The target was a VapC family toxin from a type II toxin-antitoxin system of Bacteroidota. The site, addressed here by a nanobody (VHH), spanned several helices and adjoining loops, with both hydrophobic and polar side chains.

Target sequence: MSNYLLDTHVALWLLFDVDKIPNSTLQEIKNLDNEIYISAVSFWEISIKYSLNKLDLNKLNVSELPQIFKEQGYKLLPLNVDDTASFWELKSVYHKDPFDRILIWQAIKNNFTLISNDVNMSPYRTEGLQLIW

Starting nanobody: QVQLQESGGGLEQPGGSLRLSCATSGVPGRILRMGWYRQAPGKQRELVATFISKRASLYADFVEGRFTISRDNAKNTVYLQMNGLRPEDTAVYYCHAELLNEEKGRRDDYWGQGTQVTVSS

Predicted structure:
């Protein structure tokens, strides 16, 4: 049994383009012994990109995404005060994107394995990140 | 045993209409997604339209508003109303369902055998 946290793009690929996810990774997501989490941070990032016309949601209502993922059997991970207040403990020399960095921090803090294909996340393994793709 | 049975394919003229049906039986759990993919000769299978849960329908960009997916929950049946058919819509159309199968401890995908749609050029 493993606890996984999805990168924002991976969560979107599960809805819109599942063929972009490697079969071995998809089998981990499909196994009900594993818990699959989507962070509030991801919904915030999606909402921002949608408002800037940088994201096509195939006419889905962006406000319904959390309930859609919940109904698909995924868990929603809130962003709490301790997550944000402790964020300073994550070093910033490897990476610029604040959404990615807070997702990485949540994965480390909760001992979740992050699912992402972003090569820029690999250096964070030295800070305790578990990462698969 | 899960079965997906498609019907409603056939030959049409450009601009014509067809209505595809997919009935399910033997479902041991909850349907997470249900909809339609298509595969033309020499091409990869591609999504056409799908219901996700009870909330949302997704459509491929090439649909351009011409197709409408709908469902009859009492019959566990999903329909694809195809209007404004074009020669490029010619393909085998497959019903697809993703189920949450608690007995097997996994999400499972099921496919129908396909129904041919042909739009004359």
């Amino acid at each position: 049994m493993s606890n996984y946290l999805l990168d924002t793009h991976v969560a979107l690929w599960l809805l819109f383009d599942v063929d972009k996810i490697p079969n071995s990774t998809l089998q981990e997501i499909k196994n009900l012994d594993n818990e699959i989490y989507i962070s509030a941070v991801s919904f915030w990032e999606i909402s921002i990109k949608y408002s800037l016309n940088k994201l096509d949601l195939n006419k889905l209502n962006v406000s319904e995404l959390p309930q859609i993922f919940k109904e698909q059997g995924y868990k929603l991970l809130p962003l709490n005060v301790d997550d944000t207040a402790s964020f300073w403990e994550l070093k910033s020399v490897y990476h610029k994107d604040p959404f990615d960095r807070i997702l990485i921090w949540q994965a480390i803090k909760n001992n979740f394995t992050l699912i992402s294909n972003d090569v820029n996340m690999s250096p964070y393994r030295t800070e305790g990140l578990q990462l698969i793709w | 045993q899960v079965q997906l049975q498609e019907s409603g394919g056939g030959l049409e003229q450009p601009g014509g209409s067809l209505r595809l049906s997919c009935a399910t039986s033997g479902v041991p759990g909850r349907i997470l997604r249900m909809g339609w993919y298509r595969q033309a000769p020499g091409k990869q299978r591609e999504l056409v339209a799908t219901f996700i849960s009870k909330r949302a329908s997704l459509y491929a960009d090439f649909v351009e508003g011409r197709f409408t997916i709908s469902r009859d929950n009492a019959k566990n049946t999903v329909y694809l109303q195809m209007n404004g058919l074009r020669p490029e819509d010619t393909a085998v159309y497959y019903c697809h369902a993703e189920l949450l199968n608690e007995e097997k401890g996994r999400r499972d995908d099921y496919w129908g055998q396909g129904t041919q749609v042909t739009v004359s050029s």

All structures and binding outcomes came from computation, and none was measured. Residues are numbered sequentially along each chain, without an antibody numbering scheme, and belong to the nanobody unless identified as the target's. Each design was made from and compared with the parent, the best design up to that point.

## Design 1

R30->N/R33->W/R55->H/D109->A was predicted to be very harmful. In the parent, CDR1 residue R30 hydrogen-bonded to the backbone of target E71, and R33 to that of target L14 and L15. R55 in CDR2 formed a salt bridge with target E71, as did D109 in CDR3 with target K30. Replacing these charged side chains probably removed too much polar anchoring, but the variant could not be placed reliably on the target.

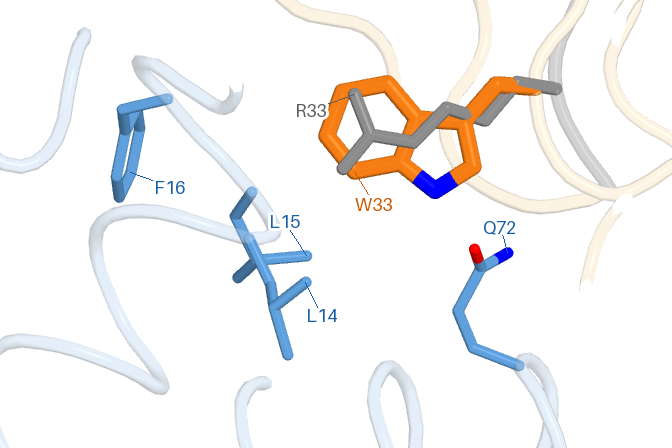
R33->W, with the variant overlaid on the parent's pose, showing the old side chain in gray, the new in orange, and target L14, L15, F16 and Q72 in blue. In every panel, a dashed line is a polar contact in that particular model; the discussion ignores those that don't recur across predictions.

## Design 2

R33->N/R55->K/N101->H/R107->Y gave a large predicted loss. R107 in CDR3 had lain against target K30 and Y74 and hydrogen-bonded to the backbone of target Q72, whereas N101 only grazed target L32. No dependable complex emerged. Tyrosine may have fitted poorly in place of the flexible R107, and asparagine at 33 may have been too short to reach the target backbone.

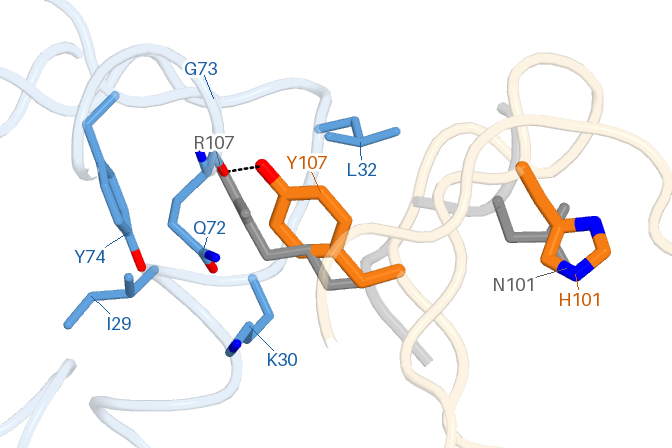
R107->Y/N101->H beside target K30, L32, Q72 and Y74.

## Design 3

A56->G/Y59->R/L100->V/R107->Y was predicted to be harmful. R59 and Y107 kept the main-chain hydrogen bonds to target N58 and K30, respectively, but R59 brought a positive charge near target K59. Y107 rested on target K30 and L32, giving up target Y74 and Q72. The shorter V100 made little contact with target L32, and G56 lost a marginal contact with target I68.

Elsewhere, the backbones of I52 and K54 gained hydrogen bonds to target Q72 and E71. These apparently did not offset the losses, which also included I52 packing and S53 hydrogen bonding with target Q72, and the D109 salt bridge.

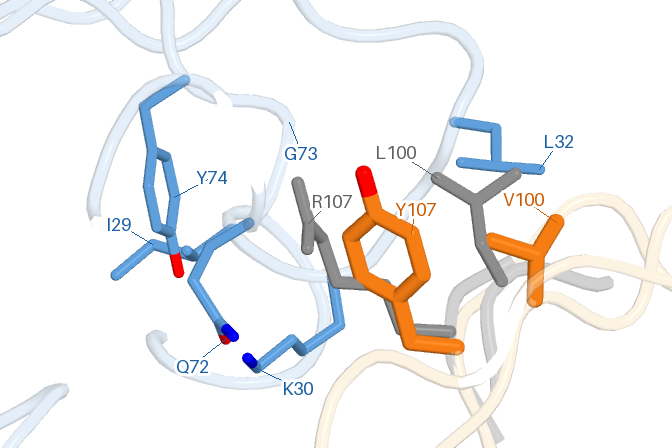
R107->Y/L100->V with target K30, L32, Q72 and Y74.

## Design 4

A large loss was predicted for R33->Y/A56->D. The binding mode was uncertain, but tyrosine was unlikely to reproduce the arginine's hydrogen bonds to the backbone of target L14 and L15. Aspartate at 56 would also have put a charge where alanine had lightly touched the hydrophobic target residues L60 and I68.

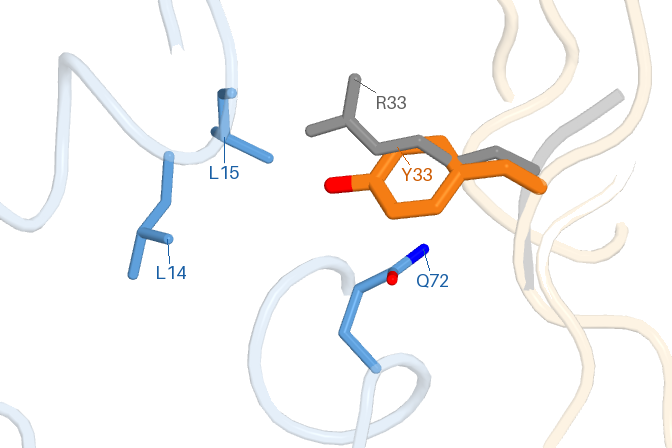
R33->Y near target L14, L15 and Q72.

## Design 5

R33->V/E98->Y was likewise predicted to be very harmful. Valine has neither the reach nor the hydrogen-bond donors of R33, and tyrosine added bulk at a CDR3 position that had only skirted target K30 and Q72. No reliable pose was obtained. Every replacement of R33 had accompanied a large loss, suggesting a need for arginine, although none was tested alone.

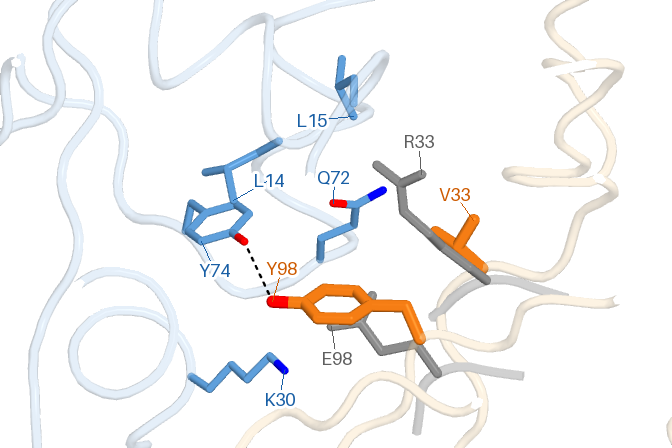
R33->V/E98->Y with target L14, L15, K30, Q72 and Y74.

## Design 6

For S57->R/L58->Y/R106->K/D109->N, the prediction was a large loss. L58 in CDR2 had nestled among target F16, N58 and L60, where a larger, more polar tyrosine may not have fitted, while S57 had been peripheral. N109 lacked the charge to pair with target K30, and K106 may have missed the arginine's hydrogen bond to target Q27. The complex was too uncertain to distinguish these possibilities.

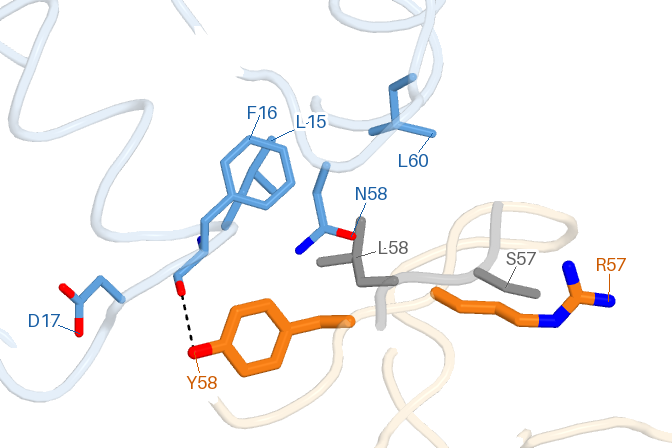
L58->Y/S57->R beside target F16, N58 and L60.

## Design 7

R30->P/E98->L/N101->D/R106->W was predicted to be strongly harmful. E98 and N101 had scarcely engaged the target, whereas R30 and R106 had hydrogen-bonded to target E71 and Q27. Proline cannot donate such a bond and may have distorted CDR1, and tryptophan is less adaptable than arginine. Without a trustworthy pose, both explanations remained tentative.

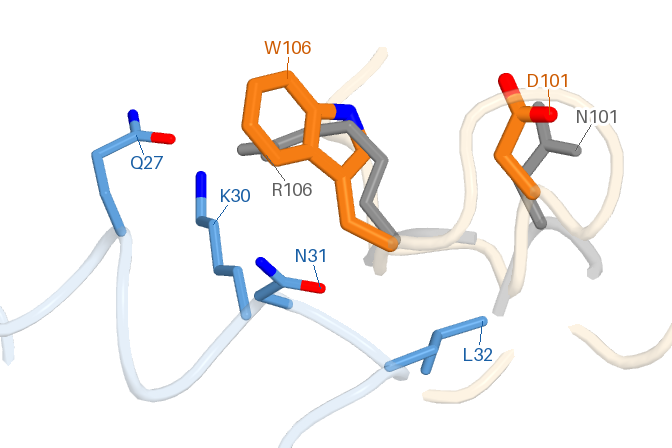
R106->W/N101->D near target Q27, K30, N31 and L32.

## Design 8

L32->T/S53->D/R106->V/D109->Y produced another large predicted loss. Nanobody L32 and S53 had both engaged target Q72, and S53 also lay against target E71, which an aspartate might repel. V106 could not retain the side-chain hydrogen bond to target Q27, nor Y109 the salt bridge to target K30. The new contacts could not be modelled with confidence.

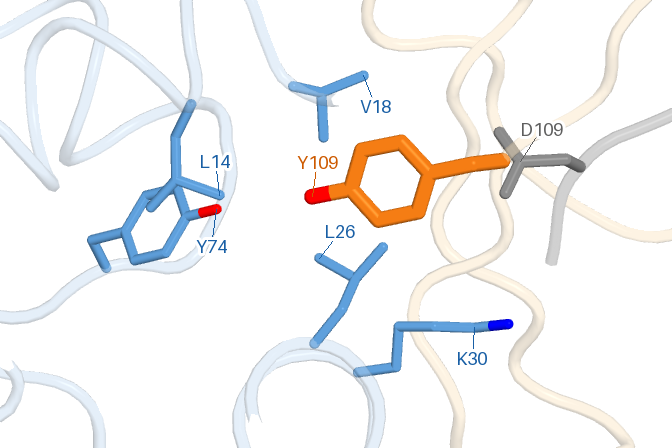
D109->Y among target L14, V18, L26, K30 and Y74.

## Design 9

The substitutions L32->S/L58->P/Y59->F/R106->P were predicted to be very harmful. Serine offered less surface to target Q72. Proline at 58 may have disturbed both the packing on target F16 and L60 and the adjacent backbone bond from position 59 to target N58, while proline at 106 had no donor for target Q27. The variant's placement was again unresolved.

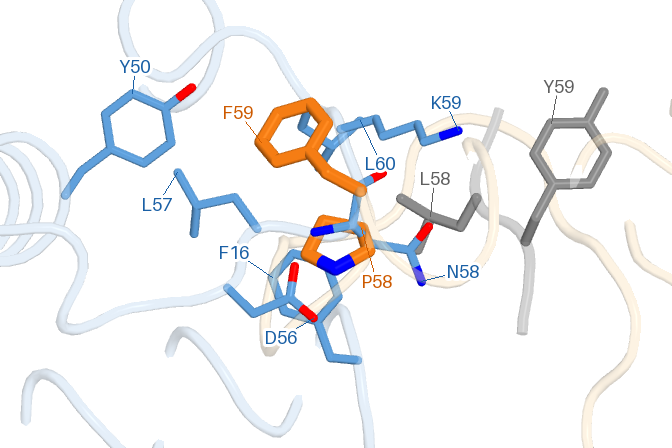
L58->P/Y59->F, overlaid on the parent's pose, with target F16, N58, K59 and L60.

## Design 10

L100->F/G105->A resulted in a large predicted loss. Both CDR3 positions kept their interactions with target L32, F100 through packing and A105 through a bond between backbones. Farther away, R33 stopped packing against target L15, and S53 lost its contacts with target E71 and Q72. The local contacts did not explain the result, although added bulk or lost glycine flexibility may have shifted the nanobody.

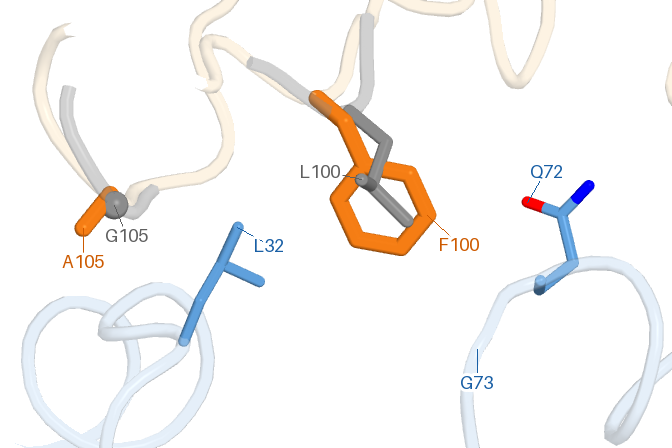
G105->A/L100->F with target L32, Q72 and G73.

## Design 11

Y59->S/G105->L was predicted to be harmless, with no clear gain, so the starting nanobody remained the parent. S59 still bonded to target N58, and L105 to target L32. Both bonds used the nanobody's main chain, which probably explained the tolerance of such different side chains. The acceptance of leucine at 105 also pointed to F100 as the likelier problem in design 10.

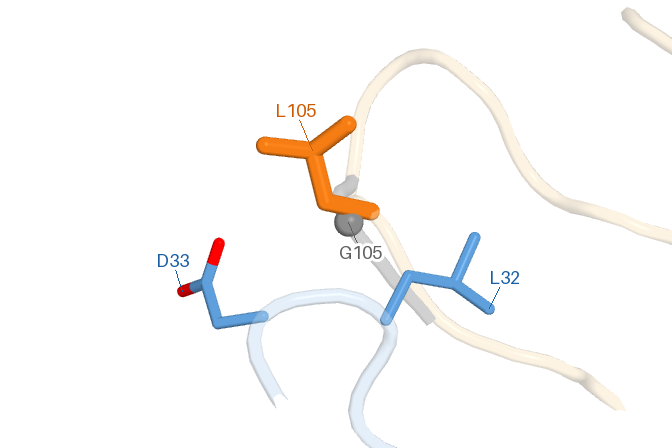
G105->L beside target L32 and D33.

## Design 12

A56->H/E102->R was predicted to be highly harmful. A56 had only brushed target L60 and I68, and E102 in CDR3 had similarly slight contact with target L32. The substitutions enlarged the first side chain and reversed the charge of the second. With no credible pose for the variant, the contacts left the loss unexplained.

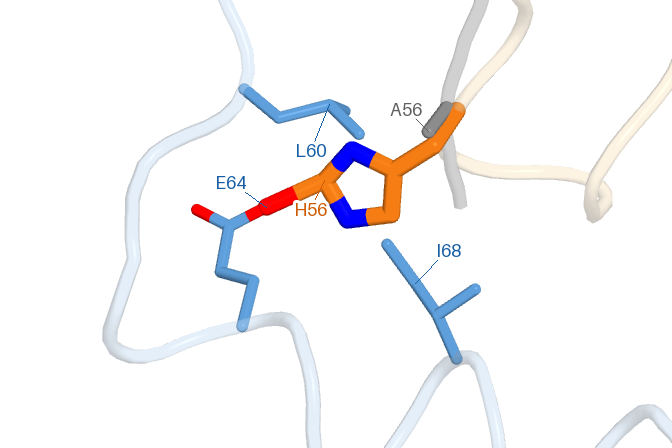
A56->H near target L60, E64 and I68.

## Design 13

A56->H/L100->A gave a predicted gain and became the parent. H56 packed against target L60, E64 and I68 and hydrogen-bonded to target E64, its polar ring apparently suiting this mixed hydrophobic and acidic patch. A100 retained only faint contact with target L32.

The surrounding CDR2 contacts also changed. I52 moved its packing from target Q72 to target I68, and the I52 and K54 backbones gained bonds to target Q72 and E71. S53 lost its bond to target Q72, and R55 its packing on target Q67. H56 was the plausible source of the gain, but was not isolated. Its different fate in design 12 suggested that E102->R was harmful, or that H56 needed the smaller residue at 100.

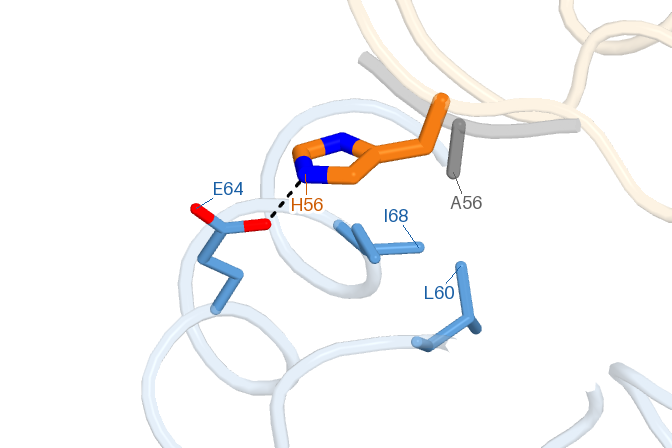
A56->H with target L60, E64 and I68.

## Design 14

A large predicted loss followed H56->G/D109->L. Glycine removed the ring that had spanned target L60, E64 and I68, and leucine removed the charge paired with target K30. The variant had no well-defined pose, and either deletion of side-chain chemistry could have contributed.

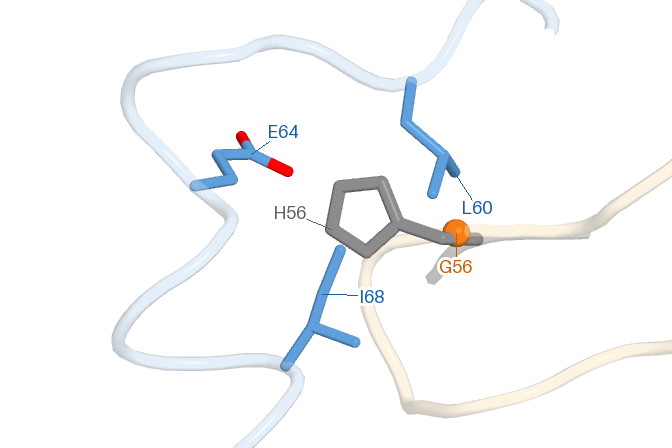
H56->G beside target L60, E64 and I68.

## Design 15

R30->K/R55->D was predicted to be helpful, and both substitutions were carried forward. K30 preserved the positive charge and the hydrogen bond to the backbone of target E71. R55, despite its salt bridge in the starting complex, had no persistent target contact in this parent, and neither did D55. The contacts therefore did not account for the gain.

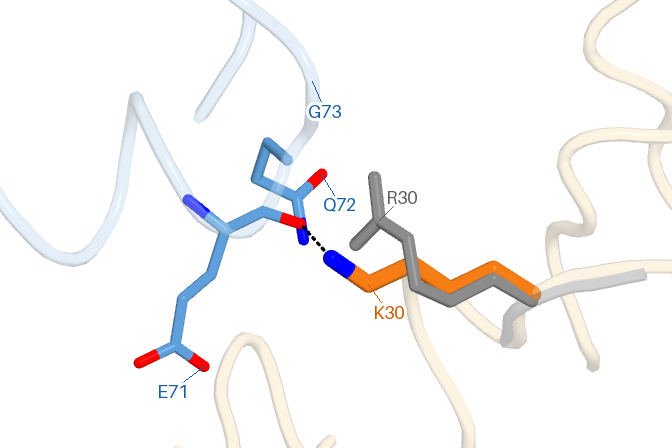
R30->K near target E71, Q72 and G73.

## Design 16

L32->V/L99->I/N101->D/E102->L brought a predicted gain and was retained. V32 in CDR1 kept both the backbone hydrogen bond and the packing with target Q72. In CDR3, position 99 still had no stable contact, and positions 101 and 102 stayed at the margin of target L32. S53 newly packed against target I68, perhaps reflecting a small adjustment in fit, but no single substitution could be credited.

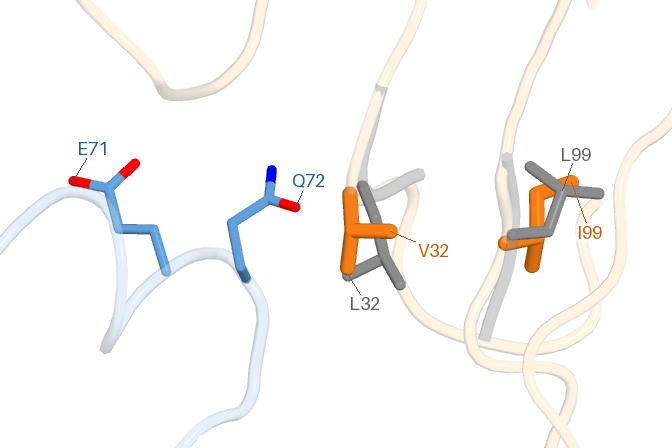
L32->V/L99->I with target E71 and Q72.

## The resulting interface

Design 16 was the best overall, with a large predicted gain over the start. It carried R30->K/L32->V/R55->D/A56->H/L99->I/L100->A/N101->D/E102->L, and its interface was modelled with confidence.

Final nanobody: QVQLQESGGGLEQPGGSLRLSCATSGVPGKIVRMGWYRQAPGKQRELVATFISKDHSLYADFVEGRFTISRDNAKNTVYLQMNGLRPEDTAVYYCHAEIADLEKGRRDDYWGQGTQVTVSS

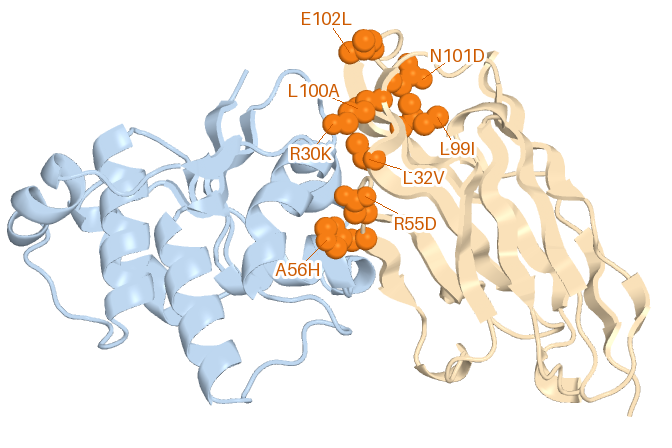
The final complex, with the target in pale blue, the nanobody in pale orange and side chains that differ from the start as orange spheres.

In CDR1, the predictions favored arginine at 33 for the backbone of target L14 and L15, a long basic donor at 30 for the backbone of target E71, and an aliphatic residue at 32 against target Q72. In CDR2, they favored histidine at 56 among target L60, E64 and I68, and leucine at 58 against target F16 and L60. I52, S53 and K54 added packing and backbone bonds along target I68, E71 and Q72, while arginine at 55 became dispensable.

In CDR3, the favored residues were arginine at 106 for target Q27, arginine at 107 across target K30, L32, Q72 and Y74, and aspartate at 109 opposite target K30. Alanine sufficed at 100 and packed against target L32 in the final model. Positions 59 and 105 bonded through their backbones and accepted serine and leucine, respectively.

The predictions argued against replacing R33, R106 or R107, removing the charge at 109, placing an aromatic ring at 100, or putting proline at contact positions. Because every design combined substitutions, these preferences for individual positions remained inferences.